# Mutating a nanobody against a Rhodococcus three-helix bundle

The target is a three-helix bundle dimerization domain-containing protein from Rhodococcus sp. B50, possibly just one domain of it.

Target sequence: MSDIYTDHEAHGLERAVASLVQQFPQLPETVVRQAVAEAVRAYQGRPIREFIPLFVERRARRALAADSH

Starting nanobody: QVQLVESGGGLVQAGGSLKVSCAASGRTSGILATAWFRQAPGKEREFVSGILRDGRTVYADSVKGRFTISRDNTKNTVSLQMDSLKPEDTAVYYCAAFVYDSDRGDYRDDFDYWGQGTQVTVSS

Predicted starting complex, target first:
């Protein structure tokens, strides 16, 4: 295990993408992934990484919901 | 939606122990994480400890080894056992909850619901 926090964060972020794809079936997966990537950038400086996938999913969901009307 | 009430604060001598508790009520099934923060006079609020729904726990370096977070799902309560207390642990301790389906917060408000706080004072 070369970087234990990176592995957990990466899996959490993939779960967030999967959840959002299910919540927004009308949107291409690429759009969902872009929203997740934008949300990840908002939290790059945060020291407590265990919460990042939770924060990212909610932030990305709010962005996607605002655009989907 | 969710109400959080802290309890258990008080005055304790350095080296002593204290347990603070956070009782959640309302729509608690949506809580994905509960955390403790603290704020001393003249200082910024700081993260102390958190527990995720899946059971993972997180501690700030300054409290690791001295504080233990635990959850009682039967009582919807998250507790922080604080041992080997130091005067620098003196602060108001706040419980906070992260909820998936909250309309609250933006990227700067990570946790949605907060308690009123409980004072912990550690005398030398």
């Amino acid at each position: 295990m070369s970087d234990i926090y990176t592995d957990h964060e990466a899996h959490g972020l993939e779960r967030a993408v999967a959840s959002l794809v299910q919540q927004f079936p009308q949107l291409p997966e690429t759009v969902v992934r872009q929203a997740v990537a934008e949300a990840v950038r908002a939290y790059q400086g945060r020291p407590i990484r265990e919460f990042i996938p939770l924060f990212v999913e909610r932030r990305a969901r709010r962005a996607l919901a605002a655009d989907s009307h | 939606q969710v109400q959080l009430v802290e309890s258990g604060g008080g005055l304790v001598q350095a080296g002593g122990s204290l347990k603070v508790s956070c009782a959640a009520s309302g729509r608690t099934s949506g809580i994905l994480a509960t955390a403790w923060f603290r704020q001393a006079p003249g200082k910024e609020r700081e993260f102390v400890s958190g527990i995720l729904r899946d059971g993972r726990t997180v501690y700030a370096d300054s409290v690791k080894g001295r504080f233990t977070i635990s959850r009682d799902n039967t009582k919807n309560t998250v507790s922080l056992q604080m041992d080997s207390l130091k005067p620098e642990d003196t602060a108001v301790y706040y419980c906070a909850a992260f909820v998936y389906d909250s309309d609250r917060g933006d990227y700067r408000d990570d946790f949605d619901y907060w308690g009123q706080g409980t004072q912990v004072t550690v005398s030398s």

The site is mostly helical. It combines a hydrophobic patch (target I48, F51, L54 and F55) with arginines (target R46, R58, R61 and R62). Numbering is sequential along each chain, without an antibody scheme.

Every structure here, and every gain, loss or tie, is a computational estimate rather than a measurement. Each candidate mutates the incumbent, the best binder so far, and is compared with it.

## L32W + V58Y + Y100W + D112G

Problem: Do these mutations tend to improve or spoil predicted binding?

Solution: They tend to spoil it. In CDR1, W32 only grazes target L54, where leucine packs, and in CDR2, Y58 loses target E50. In CDR3, W100 still packs on target E57 but gives up tyrosine's hydrogen bonds to it and to target Q23. G112, lacking a side chain, loses the salt bridge to target R58. New contacts, including binder D103 pairing with target R62, apparently cannot compensate.

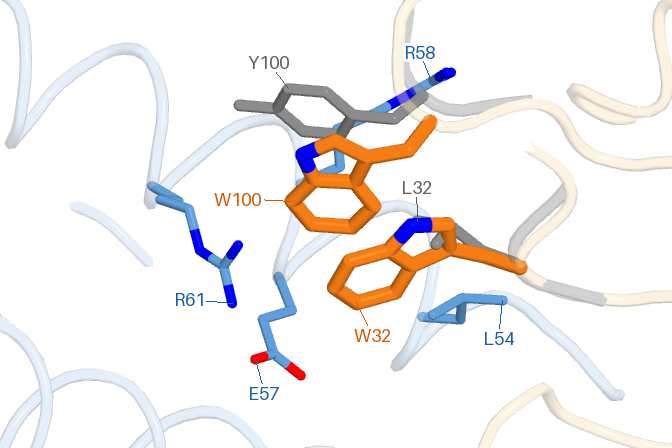
Y100W and L32W near target L54, E57, R58 and R61, with the old binder overlaid on the new pose (old side chains gray, new orange, target blue). Throughout, dashed lines are the polar contacts of just the one model drawn; only those that persist from model to model count as bonds in the text.

## F98E + Y100D + D109W + D112E

Problem: Could these CDR3 mutations boost binding?

Solution: No, predicted binding falls sharply, and no reliable pose emerges. Binder F98 normally rests on target L54, F55 and R58, so glutamate may bring an unwelcome charge to a largely hydrophobic spot. D100 could likewise repel target E57, though neither effect is isolated.

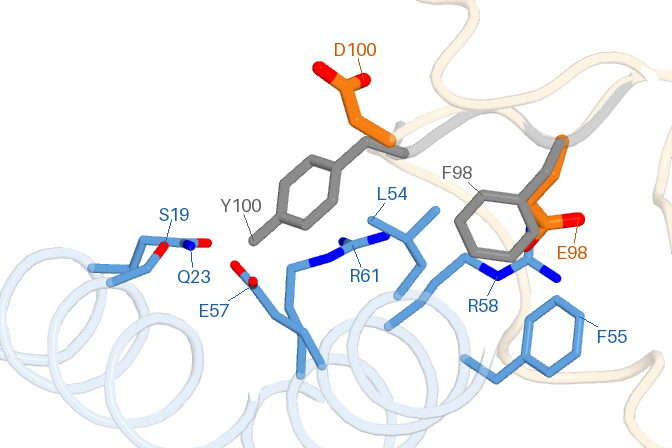
Y100D and F98E, overlaid on the earlier pose, near target L54, F55, E57 and R58.

## G50I + F98R + S102Y + D110M

Problem: Does this set make the binder–target association less stable?

Solution: Yes, it is predicted to, and the placement becomes uncertain. I50 adds bulk to CDR2 beside target F51. In CDR3, R98 puts positive charge near target R58, and methionine cannot reproduce D110's salt bridge to target R46. Any of these could contribute.

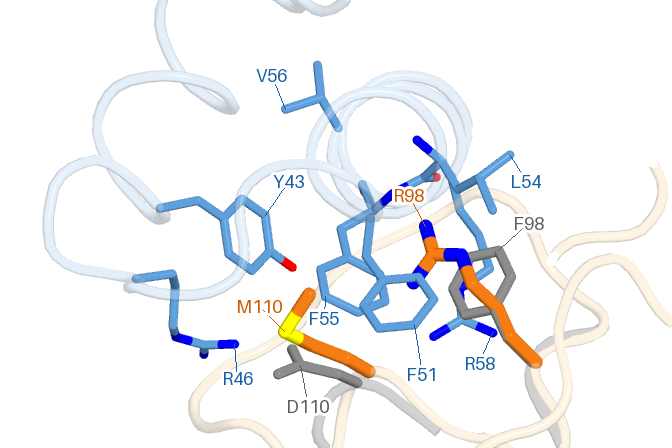
D110M and F98R, overlaid on the earlier pose, near target R46, L54, F55 and R58.

## L52I + V99I + Y100F + R108F

Problem: Do these substitutions tend to help or harm predicted binding?

Solution: They tend to harm it, leaving no trustworthy pose. L52I reshapes a CDR2 side chain that packs on target F51 and L54. Y100F removes the hydroxyl available to target Q23 and E57. Even conservative changes may matter at such close contacts.

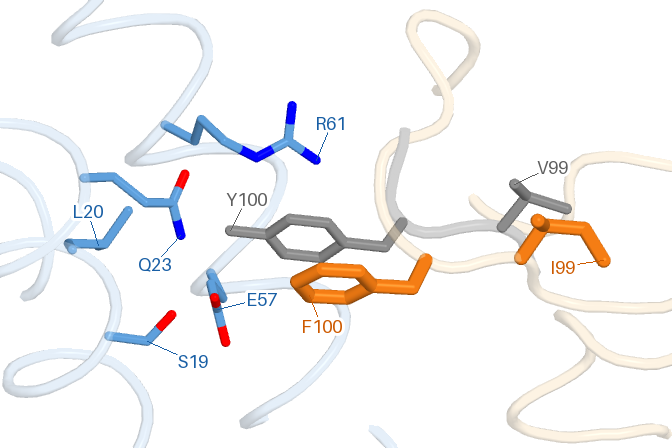
Y100F and V99I near target Q23, E57 and R61.

## L52A + Y100R + R104Y + D112Y

Problem: Could this combination strengthen binding?

Solution: No, predicted binding is much weaker, with no dependable placement. Alanine probably leaves a gap where binder L52 meets target F51 and L54, and tyrosine cannot replace D112's charge pairing with target R58.

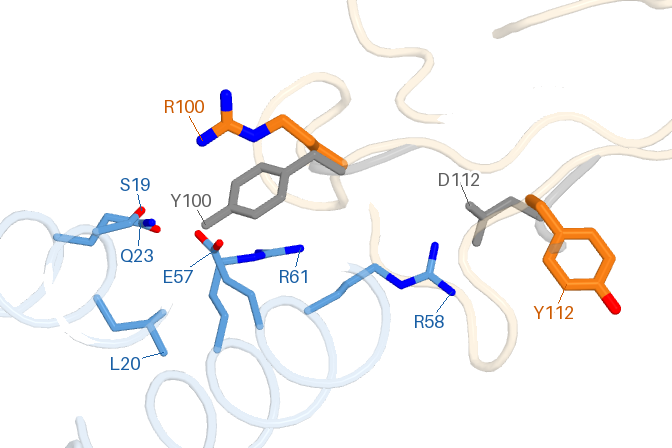
Y100R and D112Y, overlaid on the earlier pose, near target Q23, E57, R58 and R61.

## V58Y + Y107L + R108Q + D110N

Problem: Do these mutations destabilize the association?

Solution: Yes, the modelled association is less stable. Binder Y58 keeps its packing on target E50, while L107 and Q108 in CDR3 only brush the target. Neutral N110 loses aspartate's contacts with target R46, F55 and R58, making the missing charge a plausible cause.

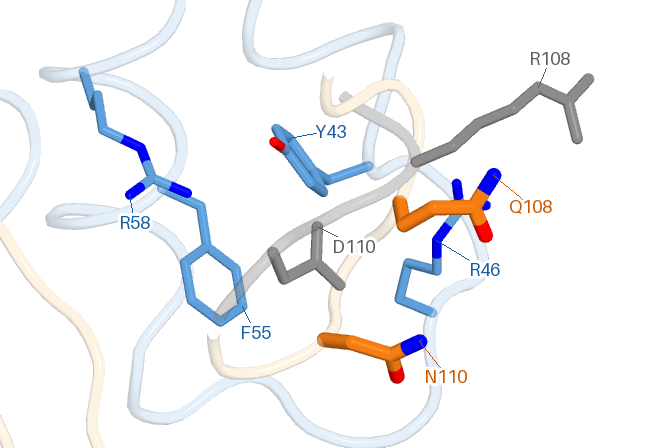
D110N and R108Q near target Y43, R46, F55 and R58.

## D110E

Problem: Does D110E tend to improve or spoil predicted binding?

Solution: It tends to improve it, and this candidate becomes the incumbent. Glutamate keeps the negative charge and reaches one carbon farther. Its salt bridge moves from target R46 to R58, and it gains a hydrogen bond and packing with target Y43 while staying against target F55. The extra reach seems to suit this arginine-flanked spot.

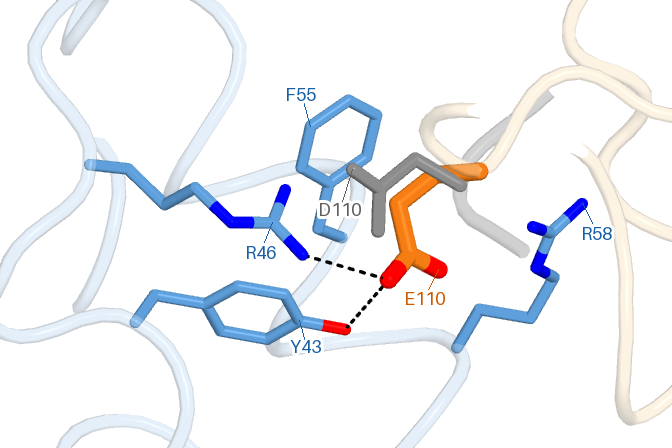
D110E near target Y43, R46, F55 and R58.

## L32N + S102D + Y107P + E110D

Problem: Could these mutations boost binding?

Solution: No, they are predicted to reduce it. Returning to D110 restores the bridge to target R46 but forfeits target Y43 and the bridge to target R58. Binder N32 only skims target L54, and P107 loses the hydrogen bond and packing that tyrosine makes with target R62 in the incumbent. The reversal alone could account for a decline.

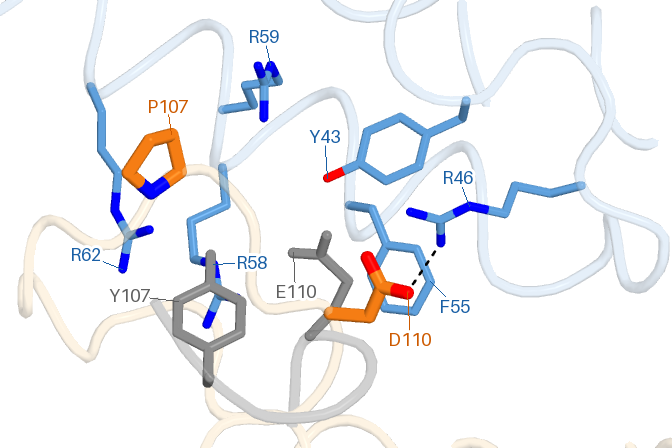
E110D and Y107P near target Y43, R46, R58 and R62.

## L32Q

Problem: Does L32Q make the association less stable?

Solution: No, predicted stability is about the same, so the incumbent keeps leucine. Glutamine also packs on target L54, suggesting that this CDR1 position tolerates a polar tip.

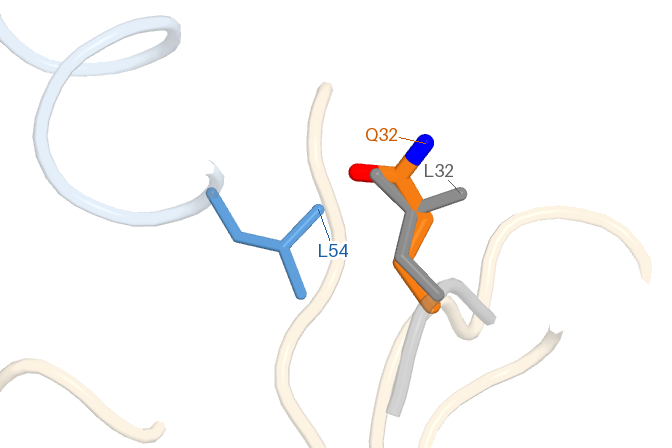
L32Q beside target L54.

## L32V + R56N + Y100F + E110D

Problem: Does this set tend to improve or spoil predicted binding?

Solution: It spoils it badly. Binder V32 still packs on target L54, and R56N removes a CDR2 positive charge near target R15. However, F100 loses the hydrogen bonds to target Q23 and E57, and D110 forms no salt bridge. These polar losses probably outweigh any relief from repulsion.

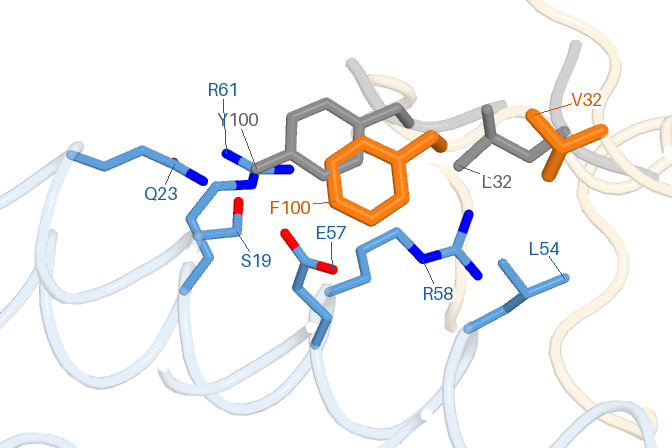
Y100F and L32V near target Q23, L54, E57 and R58.

## R56S + F98I + Y100N + E110W

Problem: Could these substitutions tighten binding?

Solution: No, predicted binding drops steeply, and the pose is unresolved. I98 removes the ring lying on target L54 and F55. W110 replaces the carboxylate paired with target R58 with a bulky, neutral group. Both plausibly disturb the interface's center.

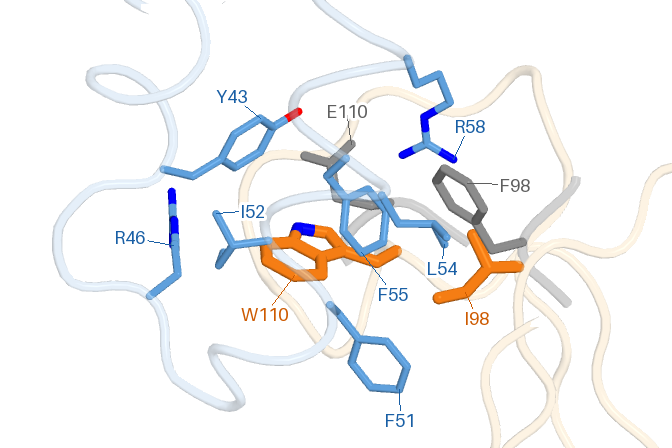
E110W and F98I near target Y43, L54, F55 and R58.

## S102D + R104S + Y107P + E110D

Problem: Do these CDR3 mutations make the association less stable?

Solution: Yes, computed stability declines. Binder D102 retains a backbone hydrogen bond to target R62, but S104 and P107 let go of that residue. D110 again bridges to target R46 and misses Y43, and here also loses packing on target F55. This fits a preference for glutamate.

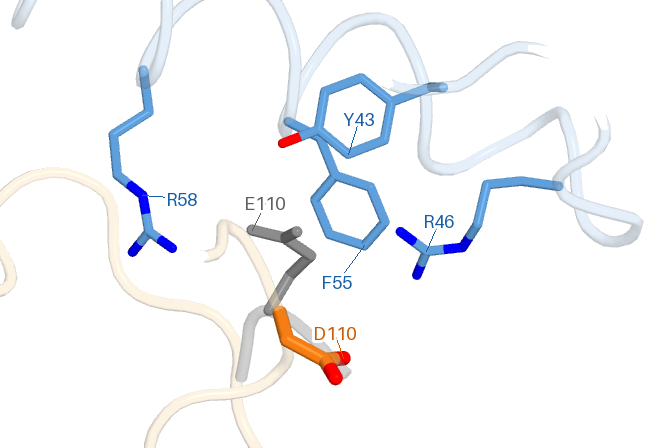
E110D near target Y43, R46, F55 and R58.

## D101K + S102L + D103G + R104N

Problem: Does this CDR3 stretch tend to improve or spoil predicted binding?

Solution: It spoils it severely, and no credible pose remains. The stretch runs past target R61 and R62. Removing two acids may weaken attraction to those arginines, and glycine may loosen the loop.

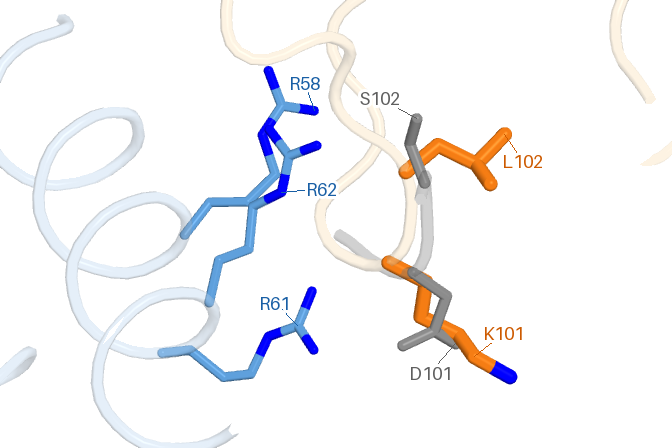
S102L and D101K near target R58, R61 and R62.

## R53W + Y100K + D106R + Y107P

Problem: Could this combination boost binding?

Solution: Yes, predicted binding rises, giving a new incumbent. W53 in CDR2 only grazes target L54, while K100, R106 and P107 in CDR3 make no lasting contact. Tyrosine contacts with target Q23, E57, R61 and R62 disappear, as does binder L52's packing on target L54. The contacts do not explain this gain, and no single mutation can be credited.

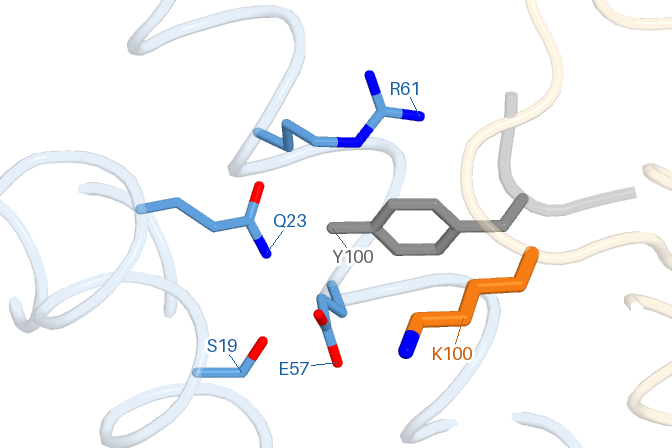
Y100K near target S19, Q23, E57 and R61.

## D112E

Problem: Does D112E make the association less stable?

Solution: Yes, much less stable in the prediction. The salt bridge to target R58 survives, but binder V58, over in CDR2, loses its packing on target I48 and F51. The longer side chain may shift how the nanobody sits. The same lengthening that helps at binder position 110 hurts here.

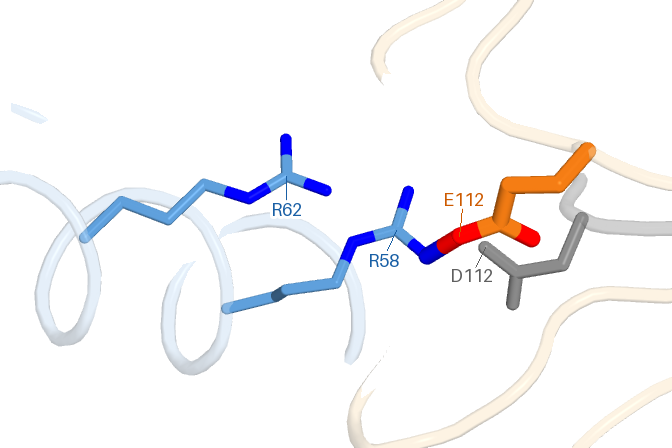
D112E near target R58 and R62.

## R104Q

Problem: Does R104Q tend to improve or spoil predicted binding?

Solution: It seems to do neither, and the incumbent stays. The arginine only brushes target R62, and glutamine makes no stable contact, so this side chain appears to matter little. Binder E110 loses its hydrogen bond to target Y43 without evident cost.

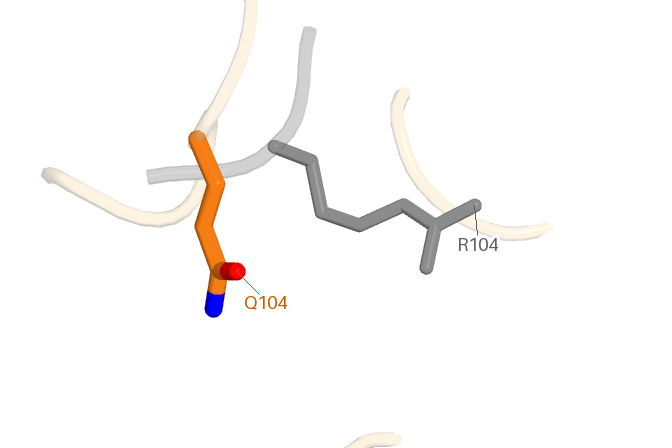
R104Q, with no target residue close enough to be drawn.

## D112T

Problem: Could D112T boost binding?

Solution: No, predicted binding falls sharply, without a convincing pose. Threonine cannot form aspartate's salt bridge to target R58, and its branching may alter the base of CDR3. Since glutamate also fares poorly, charge alone cannot explain this position.

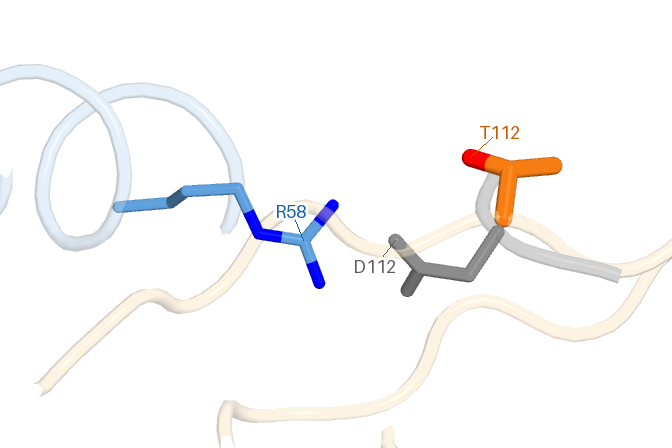
D112T, overlaid on the earlier pose, beside target R58.

## F98H + S102D + R108D + D112Q

Problem: Do these CDR3 mutations make the association less stable?

Solution: No, the predicted association becomes more stable, and this candidate takes over as incumbent. Binder H98 preserves ring packing on target L54, F55 and R58. D102 makes a backbone hydrogen bond to target R58, D108 lies loosely by target R59, and Q112 packs on target R58 in place of a salt bridge.

Elsewhere, binder K100 now reaches target S19 and E57, and binder D101 hydrogen-bonds to target Q23. Binder V99 and E110 lose backbone bonds to target R58, and E110 its bond to target Y43. A more acidic loop may settle better among the arginines, but the mutations' separate contributions are unknown.

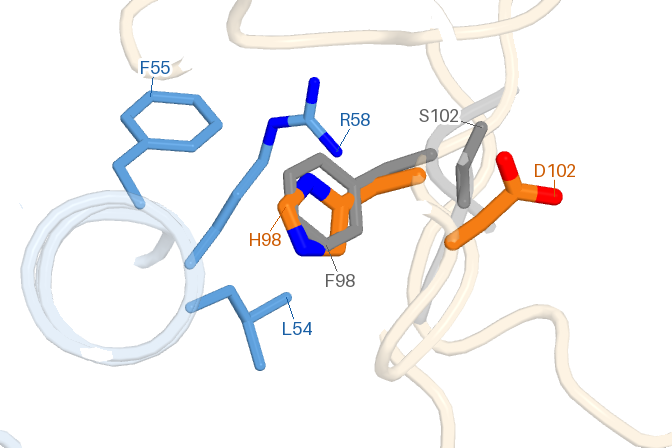
F98H and S102D near target L54, F55 and R58.

## Y59I + H98I + K100N + D103W

Problem: Do these mutations tend to improve or spoil predicted binding?

Solution: They spoil it greatly, leaving the placement uncertain. Binder Y59 in CDR2 is only a marginal contact, but I98 again removes the central ring. N100 and W103 lack the charges that pair with target E57 and R61, respectively, so several losses probably combine.

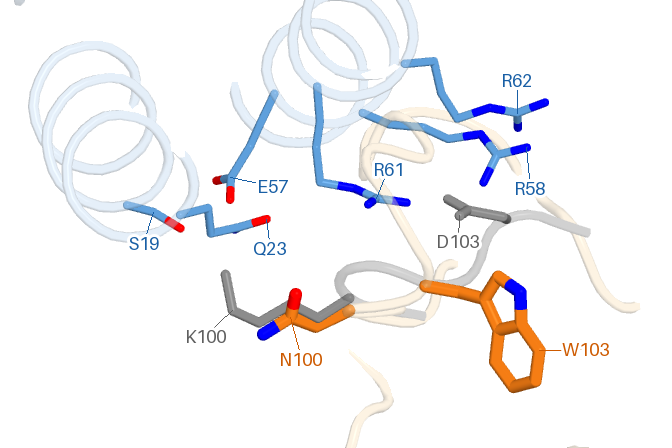
D103W and K100N, overlaid on the earlier pose, near target S19, E57, R61 and R62.

## What this target wants from a binder

The best design carries R53W + F98H + Y100K + S102D + D106R + Y107P + R108D + E110 in place of D110, along with D112Q. It is predicted to bind far better than the start, with a confidently modelled interface.

Final nanobody: QVQLVESGGGLVQAGGSLKVSCAASGRTSGILATAWFRQAPGKEREFVSGILWDGRTVYADSVKGRFTISRDNTKNTVSLQMDSLKPEDTAVYYCAAHVKDDDRGRPDDEFQYWGQGTQVTVSS

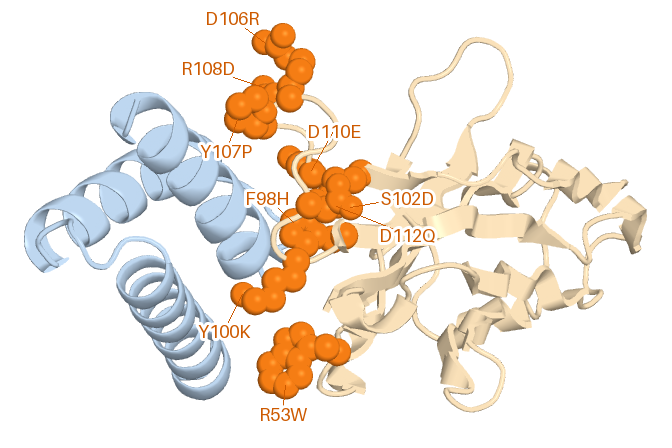
The whole final complex, with the target pale blue, the binder pale orange and side chains that differ from the start as orange spheres.

The predictions favor a largely nonpolar cover for target I48, F51, L54 and F55, supplied by binder L32, A33, framework F47, L52, V58 and F111. Position 32 also accepts glutamine. Binder position 98 appears to want a ring, phenylalanine or histidine. Candidates with glutamate, arginine or isoleucine there all decline, though always with other mutations present.

Beside that patch, the predictions favor an acid-rich CDR3 facing the arginines. Glutamate at binder position 110 is the only gain isolated to one mutation, and it finally pairs with target R46 and packs on target F55. Binder D101 and D103 pair with target R61, while backbone hydrogen bonds hold target R58 and R62. Binder position 100 faces acidic target E57, where tyrosine can hydrogen-bond and lysine, in the final loop, forms a salt bridge.

The predictions argue against glutamate or threonine at binder position 112, where aspartate serves well and glutamine fits the final loop. More tentatively, they discourage shortening or neutralizing E110, removing the ring at 98, or stripping the acids from 101 and 103. Context matters throughout: S102D and Y107P each appear in both declining and improving candidates.